# Editing an antibody Fv against a vigilin-like protein

Target, a vigilin-like protein: ENERTKDLIVEQRFHRTIIGQKGEKIKEVRDKFPEVIINFPDPSQKSDIVQLRGPKNEVEKCAKFLQKIIADLIENSFSLSVPIFKQFHKNIIGKGGANIKKVRL

Starting Fv, numbered sequentially along each chain: VH: EVQLQESGTELVKPGASVKISCKASGYTSTNAVNHWVKQRPEQGLEWIGYIDASDGETKYNEKFKVKATLTADQSSSTAYMQLNSLTSEDSAVYFCKRLDKDKVNKAYWGQGTTLTVSS VL: DIELTQSPSSLSASLGGKVTITCKASQDLDDDVGWYQHKPGKGPRLLIHYALLLQPGIPSRFRGSGSGRDYSFSISNLEGGDIATYYCLQWIDGITFGGGTKLEIK

Predicted complex (target, then binder):
Amino acid sequence: ENERTKDLIVEQRFHRTIIGQKGEKIKEVRDKFPEVIINFPDPSQKSDIVQLRGPKNEVEKCAKFLQKIIADLIENSFSLSVPIFKQFHKNIIGKGGANIKKVRL
Amino acid sequence: EVQLQESGTELVKPGASVKISCKASGYTSTNAVNHWVKQRPEQGLEWIGYIDASDGETKYNEKFKVKATLTADQSSSTAYMQLNSLTSEDSAVYFCKRLDKDKVNKAYWGQGTTLTVSS
Amino acid sequence: DIELTQSPSSLSASLGGKVTITCKASQDLDDDVGWYQHKPGKGPRLLIHYALLLQPGIPSRFRGSGSGRDYSFSISNLEGGDIATYYCLQWIDGITFGGGTKLEIK
């Protein structure tokens, strides 16, 4: 009974990028964490939640792996949005996307 | 367990309007999306639109943009769909579907409201 | 407005067989395609989303494929419980259902 369900806050706009074309990106994650079920919401749900289920330790490792991918995606999005004022980061774009994380559930 | 109760069967005359309700019970969160779907006998499904209870956002199938108006009352956990200028083409079963944004892929369906438009 | 042309409108197949349903879109859907199973007296059930991702608990004998404007859905090793109407749908702009495919098993 080491099974754990963990809800990971992932903005819906990043779900497709994490899945990748023809599922190739998510397949890499599933191959690295084969005991973790990664459940993406139906787009019509408008949900920023991705559910992980599996052995507790593997779920936590998978969550950290995905959170790193998400952090990189958020930082790259801000870089494209604020070209010449990127150095004024504290008031304009937040550092590494930390200020735009959704409320945990 | 969450249950959705739609308003009952409606028999109306052409040209009238009707307001169909979809009340959630056993549920206290407003973080949900309510979709409405039309099903006619021997025909497929048509999506009408949604209303997002968390921010009031609506989106409509272009075909229903004038026909339908979606609203919600957060205090009663009830979503509404008003259908205007009814014709026989509006005779159908109308389903509401509630999706809790906090429970991945958990959907609740109403029992359906049968609308008959006849003179 | 996005249109989905689903083919065929009905199918008859044998237990243990395989069927394939196609869904052609009026524009590129960028894999924002799902496949629903609808049985009489029940709400529709999502089987596949993002064109090829099975929902948890759905057997691997259900398969989605395709890209762009052309998508396919197949069921292998048909069972009596697969009798239903199947719909493709898109989510890129609102929701559109295909016309449906009624599956019968003889």

Every structure and effect described here comes from a computational prediction, not from a measurement.

## CDR-H3 and the surrounding loops

With heavy-chain V104P and light-chain W91N, the first mutant is predicted to far outperform the starting sequence as a binder. Heavy-chain V104 lies against target N39, P41, I49 and Q51, and proline keeps the contacts with P41 and I49. Light-chain N91 still meets target P43 and S44 but gives up the tryptophan's contact with D42. Nearby, light-chain Y50 gains a contact with target R16.

Proline may stiffen CDR-H3 in a useful shape, and the smaller asparagine may fit the target's D42–S44 stretch more easily, but the two effects cannot be separated. This mutant becomes the parent sequence.

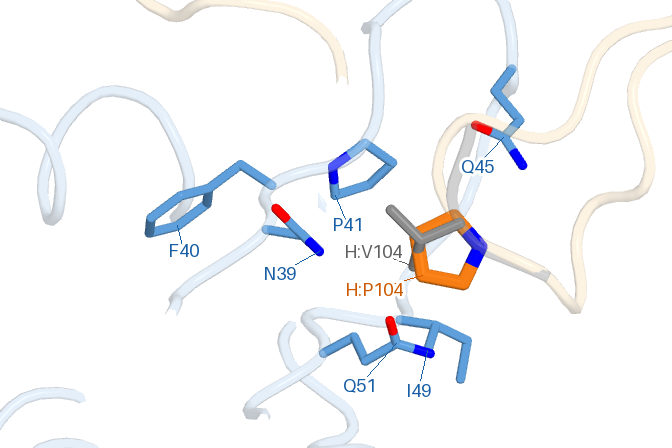
Heavy-chain V104P, with the old side chain in gray, the new one in orange, and target residues including N39, P41, I49 and Q51 in blue. Dashes in these pictures mark polar contacts in a single prediction; the text counts only contacts that most of the models share.

Predicted affinity goes up for the mutant with heavy-chain L99E and light-chain D31E. Heavy-chain E99 keeps the leucine's packing against target S44 and Q45, and adds hydrogen bonds to S44 and the Q45 backbone. There are possible costs: it sits near the like charge of target D42, and heavy-chain N105 loses its hydrogen bonds to the target backbone at F40 and D42.

Light-chain E31 keeps the aspartate's hydrogen bond to the backbone of target K22. One methylene longer, it also lies against target R16, Q21 and K22 and forms a salt bridge with R16. The new polar contacts plausibly outweigh the losses, and both edits are carried forward.

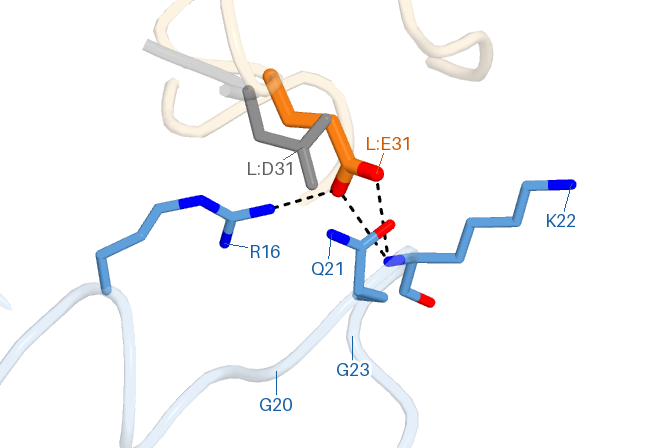
Light-chain D31E beside target R16, Q21 and K22.

Once heavy-chain A53L and D100F and light-chain D30S are made, the modelled interaction is strengthened. Heavy-chain position 53 has no steady target contact before or after. Heavy-chain position 100 bonds to target Q45 through its backbone with either side chain. Light-chain S30 only grazes target R16, where D30 makes a backbone hydrogen bond.

Elsewhere, heavy-chain N105 recovers its bond to the target F40 backbone, and heavy-chain K101 settles against target S47. The edited residues' own contacts do not explain the gain. All three edits join the parent sequence.

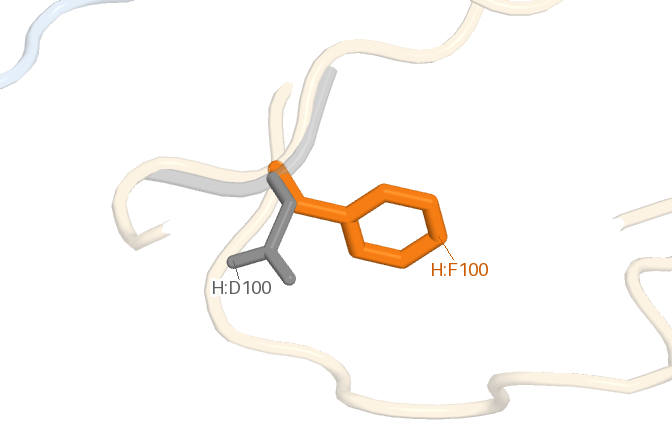
Heavy-chain D100F, with no target residue near enough to be drawn.

## CDR-L2 and the residues around target P43

Light-chain S30E, Y50M and L52N: predicted binding deteriorates sharply versus the parent sequence. In the parent, light-chain Y50 spans target R16, I19 and P43, light-chain L52 rests on target K22 and G23, and light-chain S30 is peripheral. The mutant has no reliable placement, so its contacts are unknown. Trading a broad ring for a flexible chain and a leucine for a polar amide may remove useful packing. The edits are dropped.

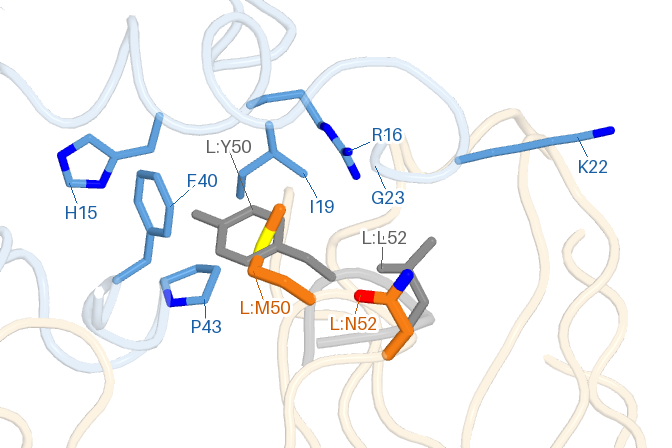
Light-chain Y50M and L52N laid onto the parent pose, near target R16, I19, K22, G23 and P43.

Relative to the parent sequence, heavy-chain H35N with light-chain N91W weakens the predicted association. Heavy-chain H35 presses against target S44 and hydrogen-bonds to its backbone, whereas the shorter asparagine hardly reaches it. The restored light-chain tryptophan touches target S44 as well as P43. However, light-chain E31 loses its salt bridge to target R16, and light-chain L46 and H49 no longer pack against target D42. Either the lost histidine bond or a shift caused by the larger ring could be responsible. Neither edit is kept.

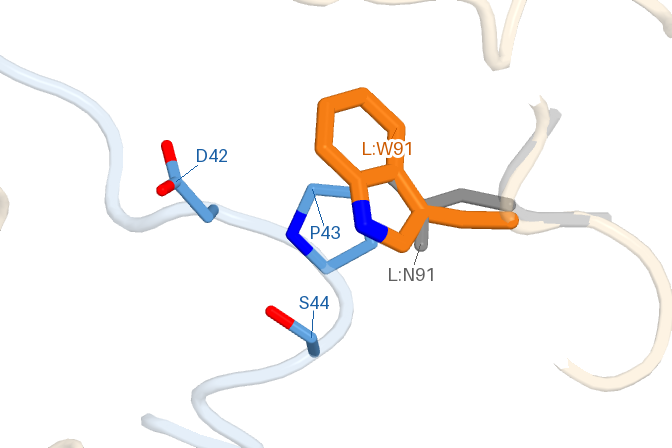
Light-chain N91W beside target D42, P43 and S44.

The mutant with light-chain Y50Q and L53W shows much poorer predicted binding, and its position on the target is uncertain. In the parent, both residues cover target I19, a hydrophobic helix residue. Glutamine offers less nonpolar surface than tyrosine, and tryptophan may be too large for the leucine's space. The parent sequence stands.

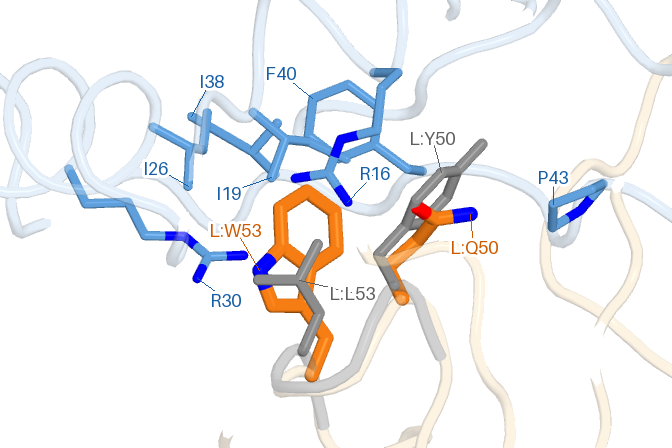
Light-chain Y50Q and L53W laid onto the parent pose, near target R16, I19, F40 and P43.

## Along target F40 to S47

If heavy-chain Y50E and N105D and light-chain L52D go in, the parent sequence is expected to remain by far the better binder. In the parent, heavy-chain Y50 lies along target K46, and heavy-chain N105 hydrogen-bonds to the target F40 backbone. Aspartate cannot donate a side-chain hydrogen bond as asparagine can, and at light-chain position 52 it replaces a nonpolar contact with target K22. No dependable pose emerges, but the nearby target lysines do not appear to compensate for three new acids. None is kept.

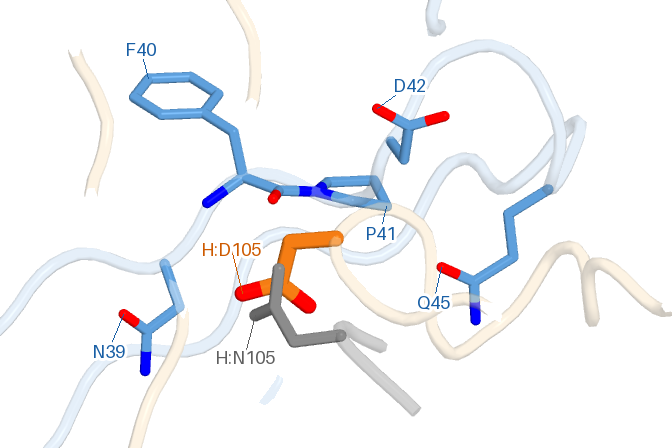
Heavy-chain N105D laid onto the parent pose, near target N39, F40, D42 and Q45.

For heavy-chain D52Q with light-chain H49Y, predicted affinity falls steeply. Neutral glutamine cannot keep the salt bridge from heavy-chain D52 to target K46. Light-chain H49, a framework residue, sits against target F40 and D42 and hydrogen-bonds to D42, in a space that tyrosine may overfill. The mutant's complex is too uncertain to confirm either explanation, and it is set aside.

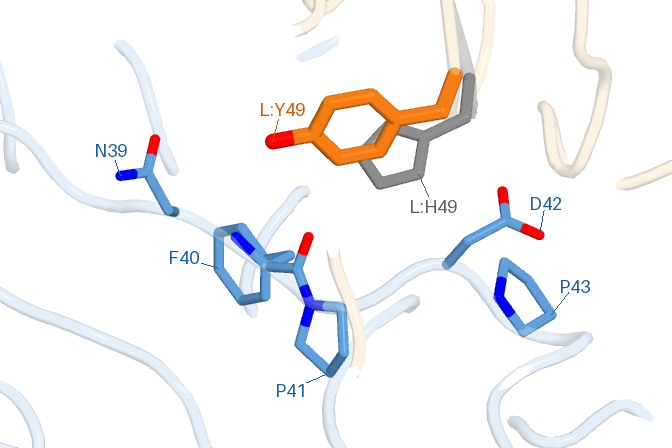
Light-chain H49Y laid onto the parent pose, near target F40, P41 and D42.

Once heavy-chain K101Y and light-chain I95Y are made, the modelled interaction is severely undermined, with no settled pose. Heavy-chain K101 lies against target K46 and S47 and bonds to S47 through its backbone, while light-chain I95 only brushes target S44. Removing a positive charge beside target K46 looks attractive, but two new rings may be hard to accommodate along this loop. The parent sequence is unchanged.

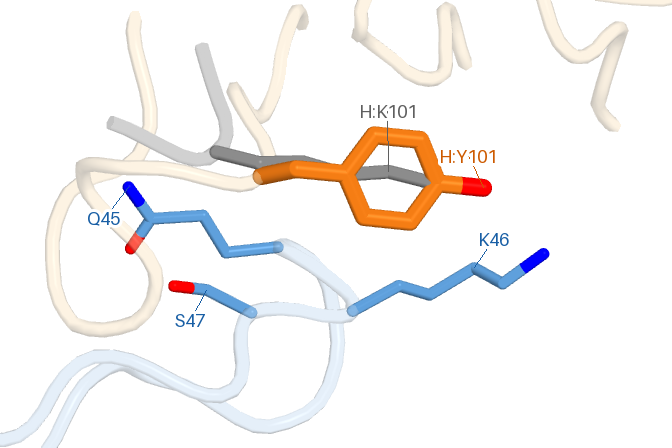
Heavy-chain K101Y laid onto the parent pose, near target Q45, K46 and S47.

Heavy-chain D52Y and E99L: computed binding deteriorates greatly. Tyrosine removes a charged partner of target K46. The return to leucine relieves the like-charge pairing with target D42, but gives up the side chain that hydrogen-bonds to target S44. These polar contacts may matter more than that relief, although the mutant cannot be placed reliably. Both edits are discarded.

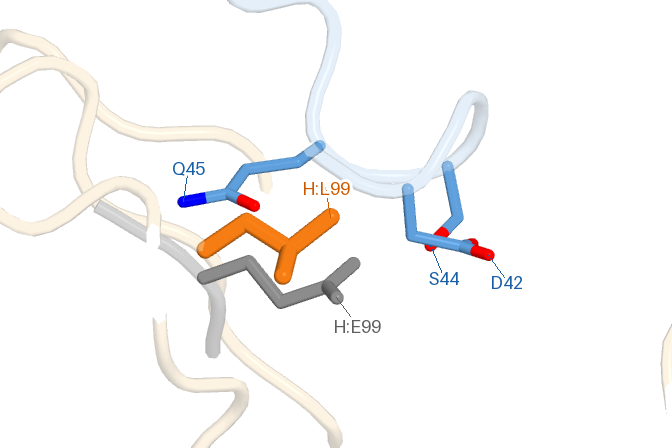
Heavy-chain E99L laid onto the parent pose, near target D42, S44 and Q45.

Relative to the parent sequence, heavy-chain K101V with light-chain N91H greatly weakens the predicted association and leaves the pose in doubt. Short, branched valine may not reproduce the lysine's packing along target K46 and S47. Histidine puts a ring where the compact asparagine meets target P43. Again, removing the like charge brings no net benefit alongside a second edit, and the parent sequence stays.

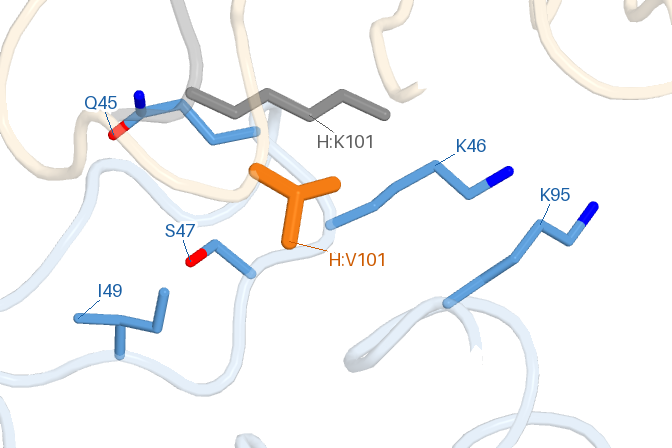
Heavy-chain K101V with target Q45, K46, S47, I49 and K95.

## CDR-H1, CDR-L1 and their neighbours

The mutant with heavy-chain V33Y and light-chain L53R shows far poorer predicted binding. In the parent, heavy-chain V33 touches target K46 and light-chain L53 touches target I19. The mutant docks differently, with the tyrosine against target K64 and the arginine in a salt bridge with target D72. Those contacts belong to another, less favoured arrangement, so they add nothing to the original interface. The edits are not kept.

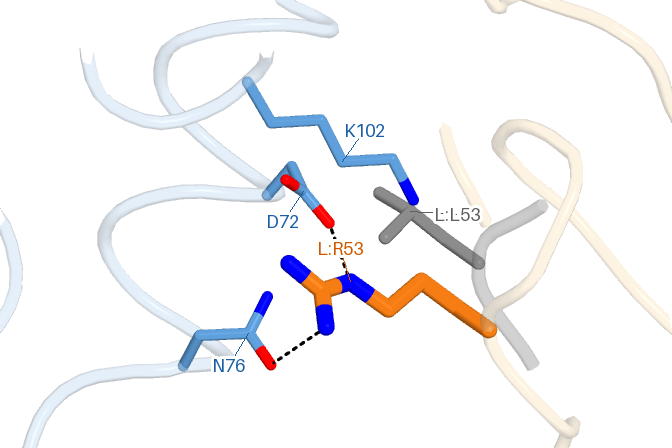
Light-chain L53R near target D72, N76 and K102, with the parent laid onto the mutant's pose.

If heavy-chain V33W and K103T are made, the parent sequence is predicted to be much the better binder, so it is retained. Heavy-chain K103 bonds to target Q45 through its backbone, which threonine could do in principle, though its branching might reshape the loop. Tryptophan may crowd the valine's spot beside target K46, as tyrosine may in the previous mutant. There is no trustworthy pose to check this against.

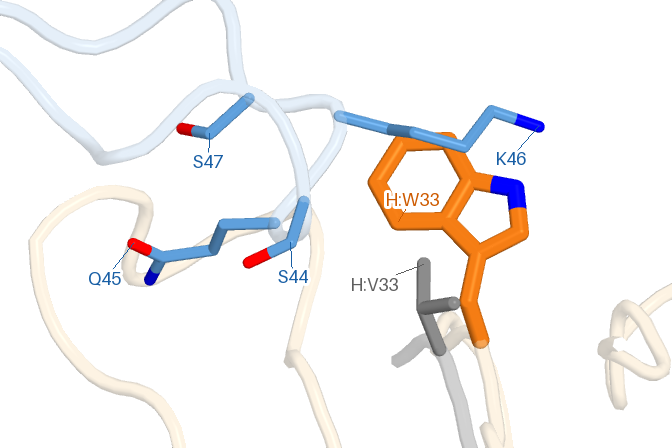
Heavy-chain V33W laid onto the parent pose, near target S44 through S47.

Predicted affinity drops sharply with light-chain E31Y and D32L. Light-chain E31 has a salt bridge and a backbone hydrogen bond to target R16, a bond to the target K22 backbone, and packing against target Q21. Tyrosine keeps only the Q21 contact. Light-chain L32 does rest on target R16, which the aspartate scarcely reaches, but that packing seems a poor exchange for two negative charges beside an arginine. Neither edit goes forward.

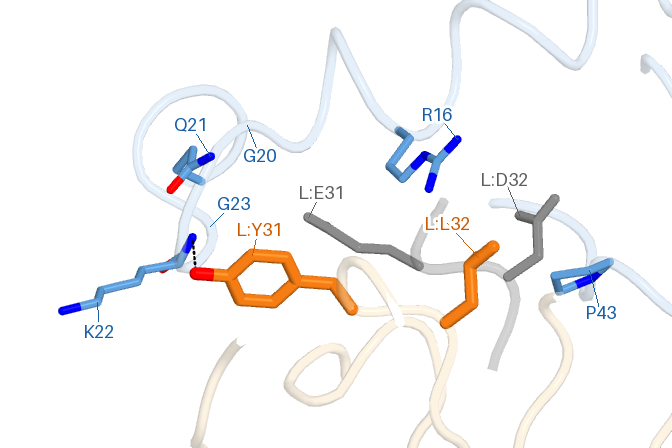
Light-chain E31Y and D32L beside target R16, Q21 and K22.

## CDR-L2, CDR-H2 and the interface edge

Once light-chain Y50F, L52K and N91L are made, the computed interaction is heavily undermined and the placement becomes unreliable. Phenylalanine keeps the ring that covers target R16, I19 and P43 but lacks the hydroxyl. Lysine would bring positive charge toward target K22, and leucine replaces a polar group beside target P43. Any of the three could contribute, and all are dropped.

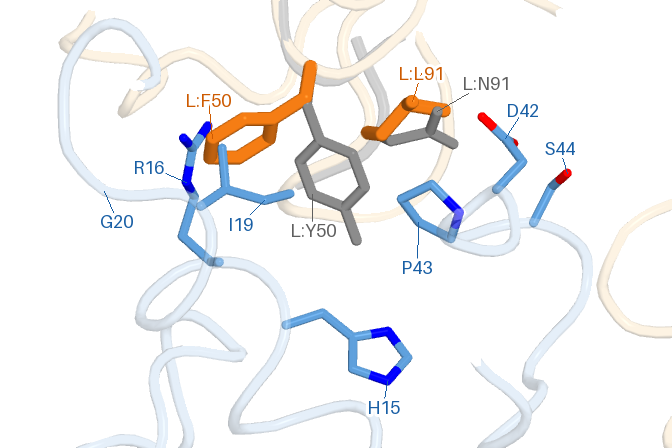
Light-chain Y50F and N91L laid onto the parent pose, near target R16, I19, P43 and S44.

Heavy-chain K97S and light-chain P56W: predicted binding falls far below that of the parent sequence, which stays in place. The original residues only skim target S44 and N39, respectively, and the mutant has no well-defined pose, so direct contacts do not explain the loss. The lysine at the base of CDR-H3 and the proline in CDR-L2 may instead support the shapes of their loops.

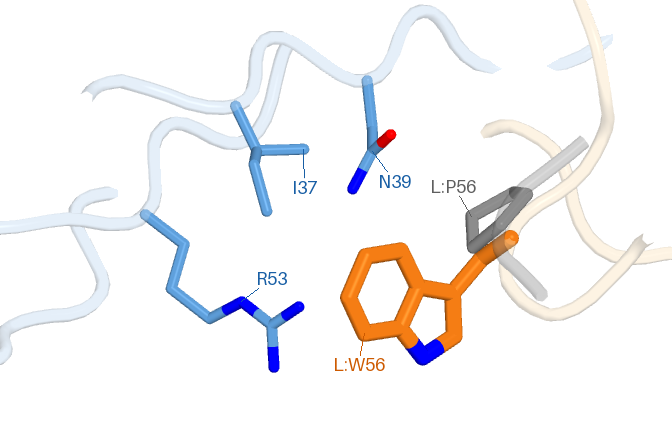
Light-chain P56W laid onto the parent pose, near target I37, N39 and R53.

Relative to the parent sequence, heavy-chain E57V with light-chain Y50F weakens the modelled association by a wide margin. Valine cannot form the glutamate's salt bridge with target K46. Light-chain Y50F has now appeared in two mutants without a dependable pose, so its hydroxyl may matter. It is never tested alone, however, and the tyrosine shows no hydrogen bond to the target. The pair is set aside.

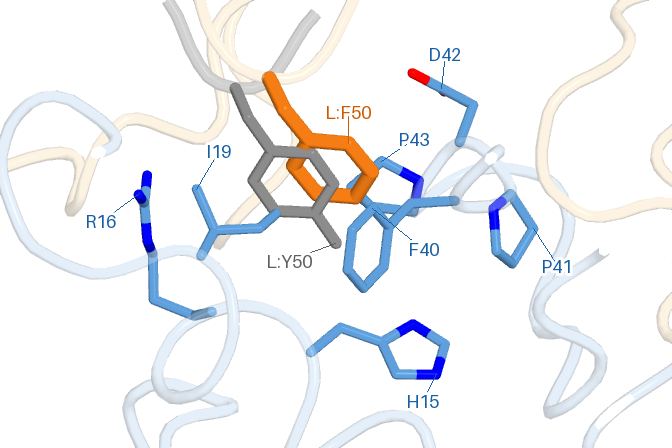
Light-chain Y50F laid onto the parent pose, near target R16, I19 and P43.

The mutant with heavy-chain D52P and F100Y and light-chain L52M shows much poorer computed binding, and its placement is unresolved. Heavy-chain F100 contacts target Q45 through its backbone, and methionine is a fairly mild substitute for the leucine on target K22 and G23. Proline is the most drastic change, removing a salt bridge to target K46 and constraining CDR-H2. Loss of that charge fits all three replacements of heavy-chain D52, though none isolates it. These edits are not kept.

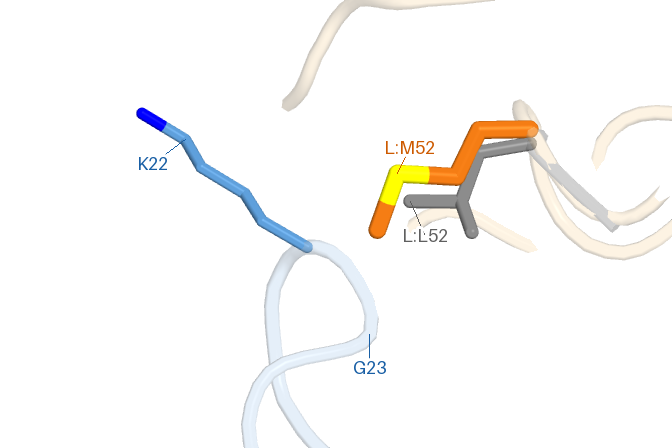
Light-chain L52M laid onto the parent pose, near target K22 and G23.

## The whole interface

The best design is the third mutant, which carries heavy-chain A53L, L99E, D100F and V104P with light-chain D30S, D31E and W91N. It is predicted to bind far better than the starting Fv, and its interface is modelled with confidence.

Final Fv: VH: EVQLQESGTELVKPGASVKISCKASGYTSTNAVNHWVKQRPEQGLEWIGYIDLSDGETKYNEKFKVKATLTADQSSSTAYMQLNSLTSEDSAVYFCKREFKDKPNKAYWGQGTTLTVSS VL: DIELTQSPSSLSASLGGKVTITCKASQDLSEDVGWYQHKPGKGPRLLIHYALLLQPGIPSRFRGSGSGRDYSFSISNLEGGDIATYYCLQNIDGITFGGGTKLEIK

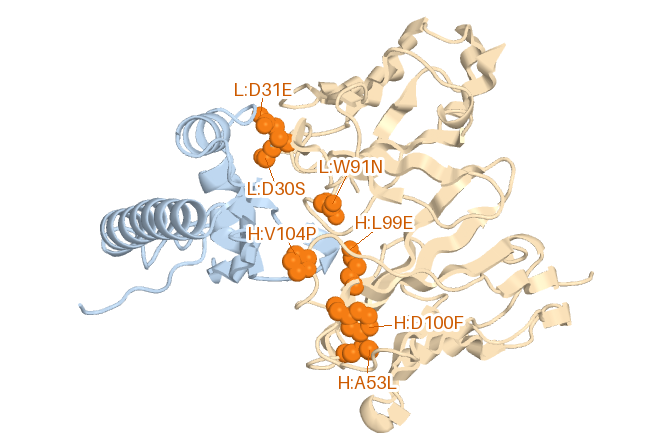
The final complex, with the target in pale blue, the binder in pale orange, and side chains that differ from the start as orange spheres.

Because every mutant combines edits, preferences at single positions are inferences. Around target K46, the predictions favor two acids, heavy-chain D52 and E57, with the ring of heavy-chain Y50 and a small heavy-chain V33 for packing. Along target F40–Q45, they favor hydrogen-bonding side chains at heavy-chain H35, E99 and N105 and light-chain H49, supported by CDR-H3 backbone bonds to target Q45 and S47. Compact residues suit the target's prolines, with heavy-chain P104 on P41 and light-chain N91 on P43.

Across target R16–G23, the predictions favor a long acid at light-chain E31, tyrosine at light-chain position 50, and leucines at light-chain positions 52 and 53. They disfavor combinations that remove the acids facing target K46 or the salt bridge to R16, make those leucines polar, or put large rings at heavy-chain position 33 or light-chain position 91. They also favor leaving heavy-chain E99 and K101 in place, since their contacts appear to be worth the nearby like charges.